Target: DUF2380 domain-containing protein from Acetobacteraceae

Target sequence: MRLTRRTAWLPLLLSAAAPARAATTILVLDPELRDTSGEGETPAQQRRLAMIGEQLRKGLAASGRYSPVDPAPQRARLAAGPAPGTCPSCAAEAAAALGAQLALVTVVHKVSNLILGIHIVMLDAASGEARGAWQADIRGNTDESWRHGIAWLLRHRLLAGPEAGH

Starting minibinder sequence: GLLDEPYKFIEKEIKKGSALAHIKILQYMKEFLKKLKKKGLGFSDKELDEIYLKLKDYIKKNYPDFYKKYLESP

Structure prediction before any mutation:
């Protein structure tokens, strides 16, 4: 069916999505291991730390509520100073230096190969004050248990309810 | 008993009503297991796991709403 010459009078019905709320910028710092088991950090655990860091960045970005910034420009500075897990001001300063509104600090506490906890703290970059803190226990020191724990924390804690980051 | 001090700490933190009580309790429990693992006490990893679960069960039985809201895990 041909449109008439007056179809120019019909407005293009662009599906104008309602304006999305602006995503909050966040520095997801590289996750750290706190080992109180006495066994030390292994290459497998170092790989899992990197894996869950990327899982957090991807999960937060996919939510549309957060915009993770590239951590790379701050990695050298962070490596030269105190670990962010023991220095909230260090984490907040790194986030502020990248223009992010928030910092996310993740520490995996290994008590044994059966008892691990994933701790996450969300910090205000300007003040360094905590905006939220969450934990999940995981049972087992495997790729799957670490991945499942982060997925659970994303679904049930970080992204549960409106604007988890306030 | 061995768990009297941990149970008192848990009770104290829950009764304070702090928004961070669950974080402080979980950190305390893990530090307690570290103390039990130290040389001279000789607790195995399996024994530490049993103690940790007993501490969580104490909270589940005595503070079920707190447990449901904060301590459920995958």
């Amino acid at each position: 069916m041909r449109l008439t010459r007056r179809t120019a009078w019909l407005p293009l019905l662009l599906s104008a999505a309602a304006p999305a709320r602006a995503a909050t910028t966040i520095l997801v710092l590289d996750p750290e291991l706190r080992d109180t088991s006495g066994e030390g950090e292994t290459p497998a655990q170092q790989r899992r730390l990197a894996m869950i860091g990327e899982q957090l960045r991807k999960g937060l970005a996919a939510s549309g509520r957060y915009s993770p910034v590239d951590p790379a420009p701050q990695r050298a500075r962070l490596a030269a100073g105190p670990a962010p897990g023991t220095c909230p001001s260090c984490a907040a300063e790194a986030a502020a230096a990248l223009g992010a509104q928030l910092a996310l600090v993740t520490v995996v506490h290994k008590v044994s190969n059966l008892i691990l906890g994933i701790h996450i703290v969300m910090l205000d970059a300007a003040s360094g004050e905590a905006r939220g803190a969450w934990q999940a226990d995981i049972r087992g020191n495997t790729d799957e248990s670490w991945r499942h724990g982060i997925a659970w924390l994303l679904r049930h804690r970080l992204l549960a309810g409106p604007e988890a980051g306030h | 008993g061995l768990l009297d001090e941990p149970y008192k700490f848990i009770e104290k933190e829950i009764k304070k009503g702090s928004a961070l009580a669950h974080i402080k309790i979980l950190q305390y429990m893990k530090e307690f297991l570290k103390k039990l693992k130290k040389k001279g006490l000789g607790f195995s990893d399996k024994e530490l796991d049993e103690i940790y679960l007993k501490l969580k069960d104490y909270i589940k039985k005595n503070y079920p709403d707190f447990y449901k809201k904060y301590l459920e895990s995958p």

All structures and outcomes here were predicted by computation, and none was measured at the bench.

## Variant 1: L48M

L48, in the binder's third helix, only grazed target I115. With methionine there, the variant ranked level with the starting design, which remained the incumbent. M48 came near target V111, S112 and I115 but settled against none of them, which probably explains the lack of effect.

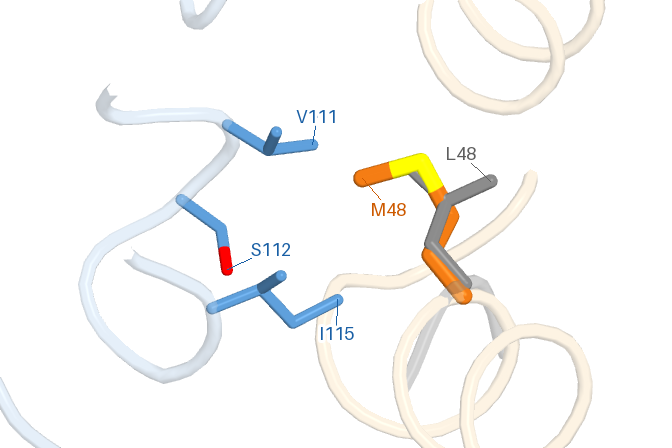
L48M beside target V111, S112 and I115, with the old side chain in gray, the new one in orange and target residues in blue. Here and below, any dashes link polar atoms that lie close in one sampled model; some don't hold up in repeat predictions, and the text doesn't count them.

## Variant 2: L26F

In the binder's second helix, L26 rested against target Q135. Phenylalanine was disfavored by the calculation and dropped. No reliable bound arrangement emerged, so its contacts could not be read, though the ring may have been too bulky for the site.

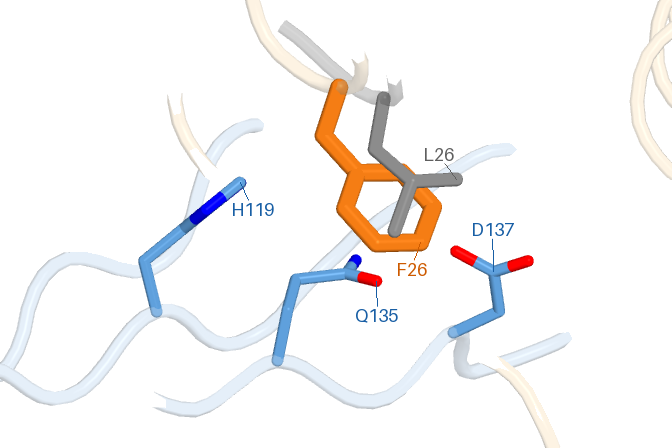
L26F with target H119, Q135 and D137.

## Variant 3: L53W

Binder L53, in helix 3, made only a glancing contact with target R139. The tryptophan variant scored about the same as the incumbent and was not kept. W53 lay against R139, and binder K30 gained a hydrogen bond to target H119, but the added contacts brought no evident benefit.

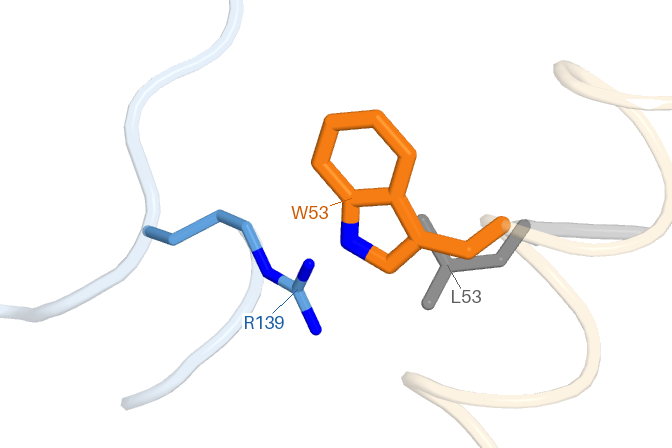
L53W beside target R139.

## Variant 4: K69W + E72T

K69, in binder helix 4, brushed target R157, while E72, in the following loop, brushed target W152 and R157. The double replacement ranked lower than the incumbent. Its placement on the target was too uncertain to interpret, and the loss could not be assigned to either change.

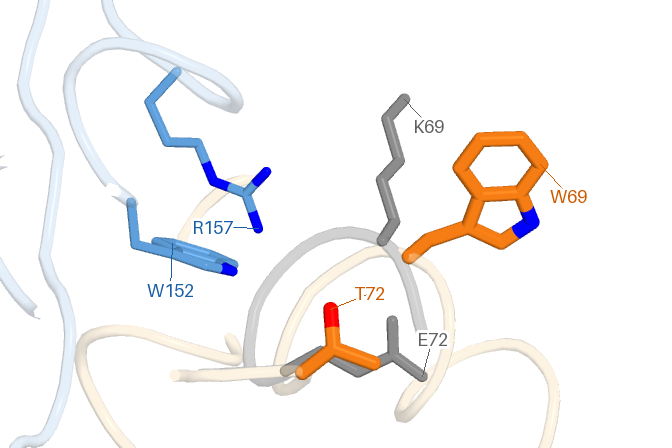
K69W + E72T with target W152 and R157.

## Variant 5: A19M

A19, in the loop before binder helix 2, had no consistent contact with the target. Methionine here was predicted to stabilize the complex, and the variant became the incumbent. M19 just reached target A130. The longer nonpolar side chain may have extended the edge of the interface, although so light a contact is only a partial explanation.

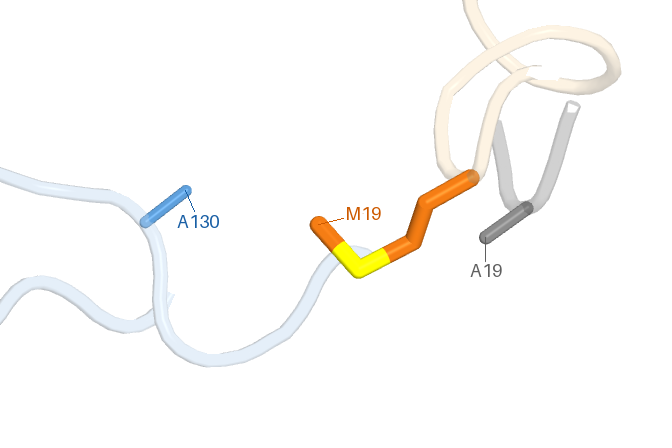
A19M beside target A130.

## Variant 6: L53Y + P74H

Binder L53 skimmed target R139, and the binder's C-terminal P74 sat against target W152. Together the replacements scored below the incumbent. Y53 leaned on R139 and hydrogen-bonded to it, but H74 kept little contact with W152. Binder S73 moved onto W152, giving up its contact with target D137 and its hydrogen bond to that backbone. The rearranged tail may have outweighed the tyrosine's contacts, but neither replacement was tested alone.

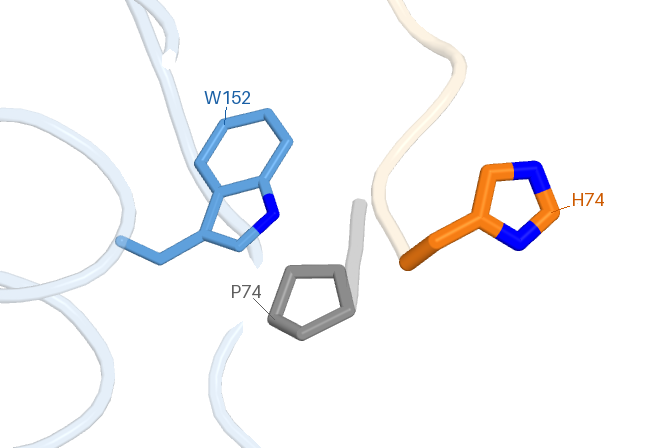
P74H beside target W152, with the old binder laid onto the new pose.

## Variant 7: D45K

D45, in binder helix 3, lay against target S112 and near the like charge of target E39. Lysine was strongly disfavored by the calculation. K45 found no lasting partner, binder I23 left target A133, and the salt bridges from binder K30 to target D137 and binder D49 to target R139 disappeared. Despite the apparent repulsion, aspartate may have helped seat the helix.

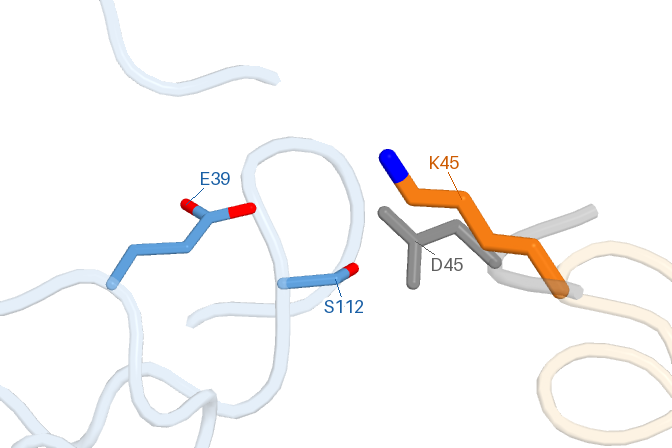
D45K with target E39 and S112.

## Variant 8: D49L

Binder D49, a turn further along helix 3, touched target L114 and I115 and formed a salt bridge with target R139. Leucine was expected to enhance affinity greatly and joined M19 in the incumbent. L49 retained only the contact with I115. Holding a carboxylate against this hydrophobic patch probably cost more in lost hydration than the salt bridge repaid.

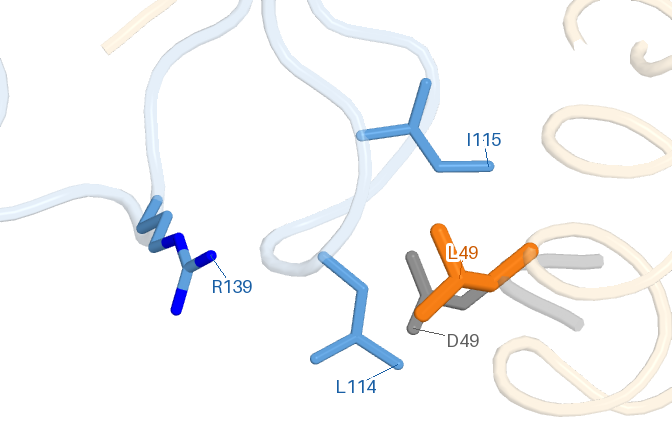
D49L with target L114, I115 and R139.

## Variant 9: L33A + K34R

In binder helix 2, L33 rested on target V111 and K34 on target T36. This pair of replacements was predicted to destabilize the complex and was set aside. The new arginine still met T36, but A33 scarcely reached target V111 and I115. Binder M19 also lost target A130 and R131, and binder H22 lost target A133. Reduced hydrophobic contact at position 33 is a plausible cause, though it was not isolated.

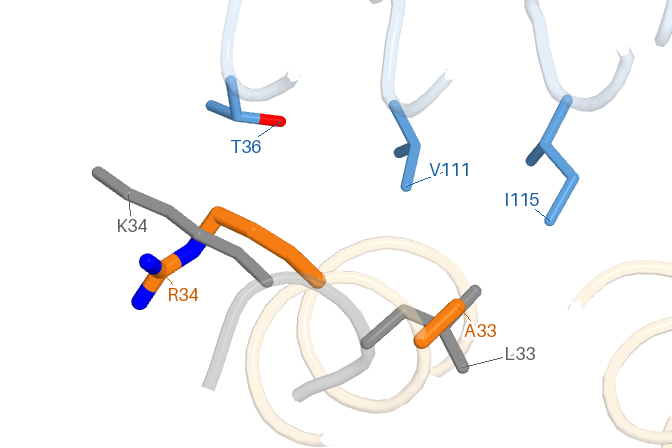
L33A + K34R with target T36, V111 and I115.

## Variant 10: Y52N

Y52, in binder helix 3, lay across target I115 and D137 and hydrogen-bonded to the latter. The asparagine variant ranked far lower than the incumbent. N52 barely reached I115 and lost D137, while binder L33 shifted from target V111 to I115. Tyrosine likely suited the site by offering a ring to the nonpolar residue and a hydroxyl to the acidic one.

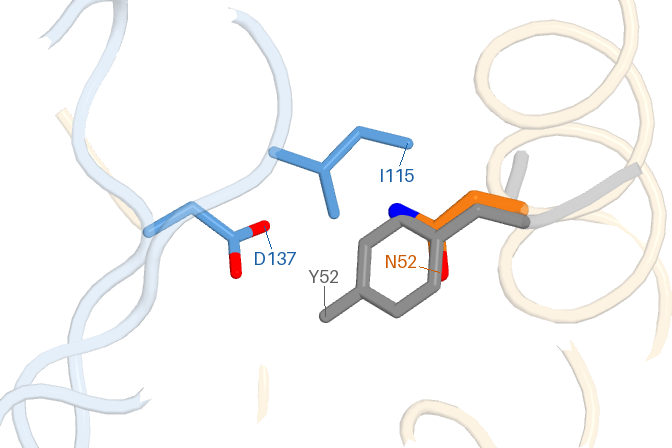
Y52N with target I115 and D137.

## Variant 11: L49E

The incumbent's L49 sat against target I115. Returning an acid to this position was expected to reduce affinity, so leucine stayed. E49 touched both target L114 and I115, with no salt bridge. As with aspartate, the likely drawback was a charge pressed against nonpolar side chains.

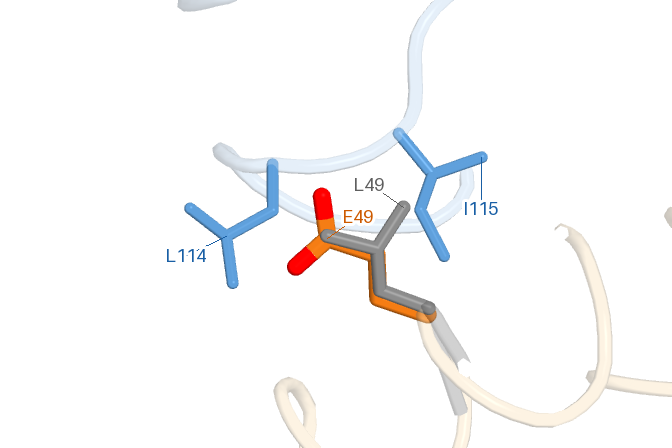
L49E with target L114 and I115.

## Variant 12: L71F

L71, in binder helix 4, hydrogen-bonded through its backbone to target Q135. Phenylalanine scored far below the incumbent. The bond gave way to a faint contact, and binder M19 and I23 lost their respective contacts with target R131 and H119. Since the bond came from the main chain, the larger ring presumably acted indirectly, by altering how the binder sat.

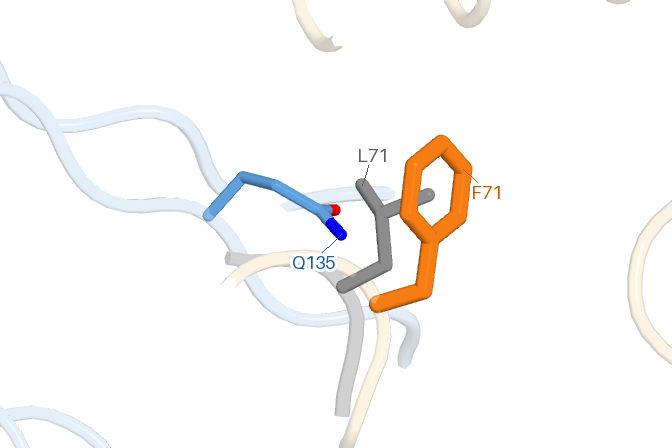
L71F beside target Q135.

## Variant 13: S73R

In the binder's tail, S73 contacted target A136 and D137 and hydrogen-bonded to the D137 backbone. Arginine left predicted affinity essentially unchanged and was not adopted. R73 preserved that bond, reached target W152 and hydrogen-bonded to target H148. However, binder L71 lost its bond to target Q135 and binder P74 left H148, so gains and losses may have canceled.

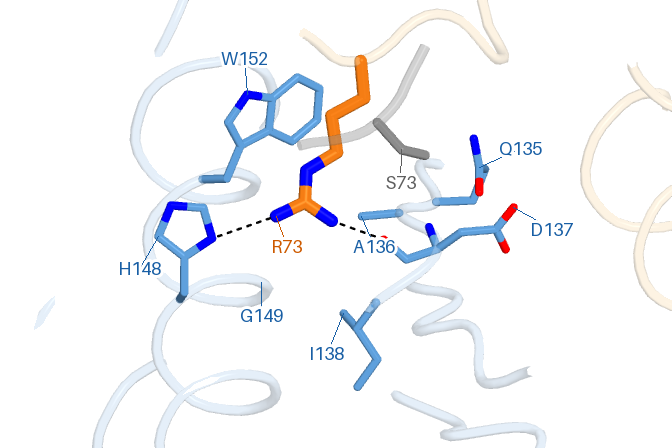
S73R with target Q135, A136, D137, I138, H148, G149 and W152.

## Variant 14: E31R

Binder E31, in helix 2, formed a salt bridge with target R34. Reversing its charge was predicted to destabilize the complex severely. R31 made little contact with the target arginine, binder I23 left target H119, and the backbones of binder Y70 and L71 lost their hydrogen bonds to target Q135. Turning attraction into repulsion probably disturbed the interface well beyond this site.

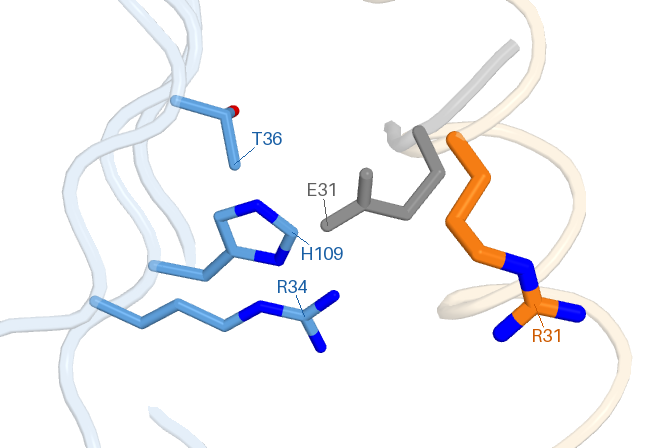
E31R with target R34, T36 and H109.

## Variant 15: L26S

Binder L26 still lay against target Q135. The calculation favored serine, which was carried forward with M19 and L49. S26 contacted target H119 and Q135 and hydrogen-bonded to both. Binder I23 gained contact with target W134 and Q135, and binder E31 with target H109, although binder L71 lost its bond to Q135. Taken with the phenylalanine result, this suggested that a small hydroxyl-bearing residue fits this polar spot better than a large hydrophobe.

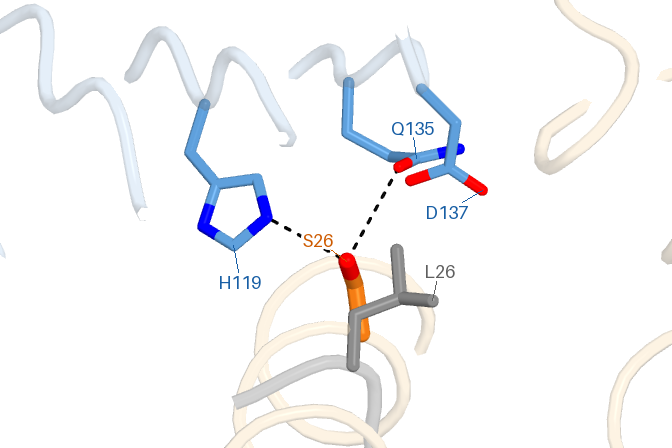
L26S with target H119, Q135 and D137.

## Variant 16: K34A + S73Y

Binder K34 touched target T36 and lay near the like charge of target R34, while binder S73 sat on target A136 and D137 and bonded to the D137 backbone. The variant ranked higher and took over as the incumbent. A34 kept the T36 contact without the positive charge. Y73 spread across target A136, D137, I138, H148, G149 and W152, hydrogen-bonding to H148 and the G149 backbone. Binder H22 gained hydrogen bonds to target Q135, while binder I23 and S26 lost some contact. Relief of repulsion, the ring's fit between target strand and helix, or both could account for the gain.

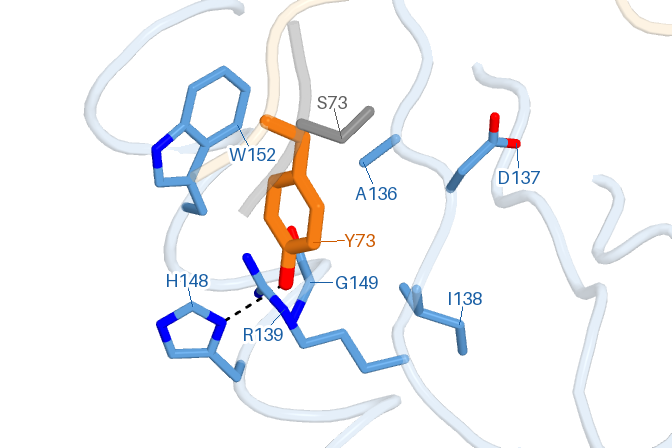
S73Y with target A136, D137, I138, R139, H148, G149 and W152.

## Variant 17: E72R

E72, in the binder's tail, hydrogen-bonded through its backbone to target R157. Arginine was neither favored nor disfavored by the calculation, and the incumbent stood. R72 had only marginal contact with target W152 and R157, suggesting that neither this side chain nor the lost bond contributed much.

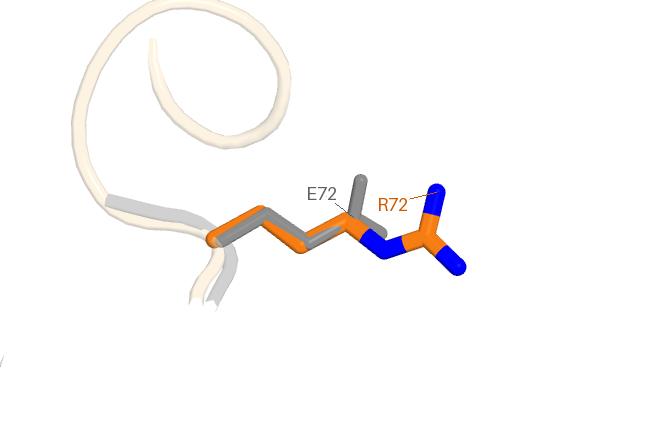
E72R, with no target residue close enough to be drawn.

## Variant 18: E31D

Binder E31 paired with target R34 and also rested on target H109. Aspartate scored on a par with the incumbent, so glutamate was retained. D31 kept the salt bridge but lost H109, implying that charge mattered more here than side-chain length.

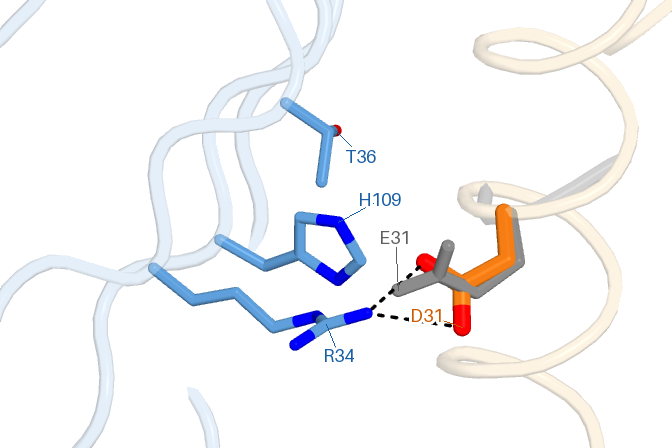
E31D with target R34, T36 and H109.

## Variant 19: E31V + P74V

Binder E31 engaged target R34 and H109, while binder P74 lay on target W152 and made a backbone hydrogen bond to target R139. The valines together were expected to reduce affinity and were not kept. V31 lost the salt bridge and only skimmed its neighbors. V74 contacted target A136, H148 and W152, and its backbone hydrogen-bonded to H148 and the target D137 backbone. The missing salt bridge would fit the other results at position 31, but a cost from replacing proline could not be excluded.

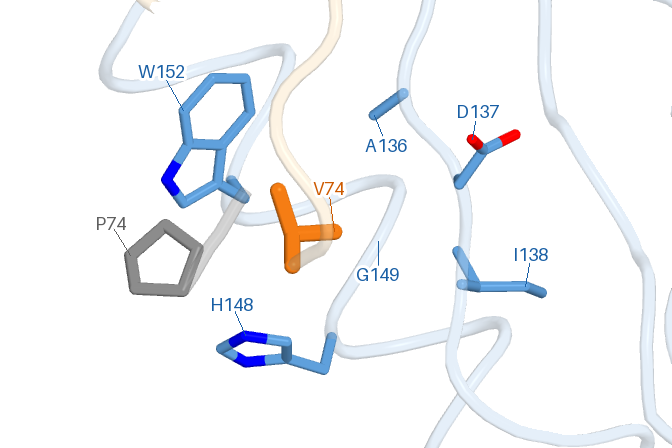
P74V with target A136, D137, I138, H148, G149 and W152, with the old binder laid onto the new pose.

## Final design

The best design overall was variant 16, carrying A19M + L26S + K34A + D49L + S73Y. It ranked far higher than the start, and its interface was predicted with confidence.

Final sequence: GLLDEPYKFIEKEIKKGSMLAHIKISQYMKEFLAKLKKKGLGFSDKELLEIYLKLKDYIKKNYPDFYKKYLEYP

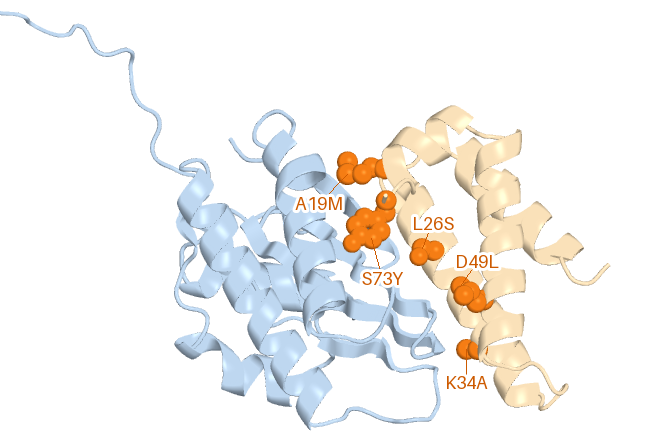
The whole final complex, with the target in pale blue, the binder in pale orange and side chains that differ from the start as orange spheres.

## What the predictions favor

Along binder helix 3, the predictions favored nonpolar leucine at 49 against target I115, and tyrosine at 52 spanning target I115 and D137. Binder K30 and K56 formed salt bridges with D137, though neither was varied. Along helix 2, they favored an acid of either length at 31, facing target R34, and a small hydrogen-bonding residue at 26, facing target H119 and Q135.

At the margins, methionine was preferred to alanine at binder position 19, where it ended up against target A130, R131 and G132. Tyrosine at 73, reaching target H148 and W152, and alanine at 34, beside target T36, were favored as a pair.

On the binder, the calculations argued against an acid at 49, a positive charge at 31 or in place of D45, phenylalanine at 26 or 71, and shortening Y52 to asparagine. They also leaned toward keeping binder L33, K69 and P74, although those were only replaced alongside other changes.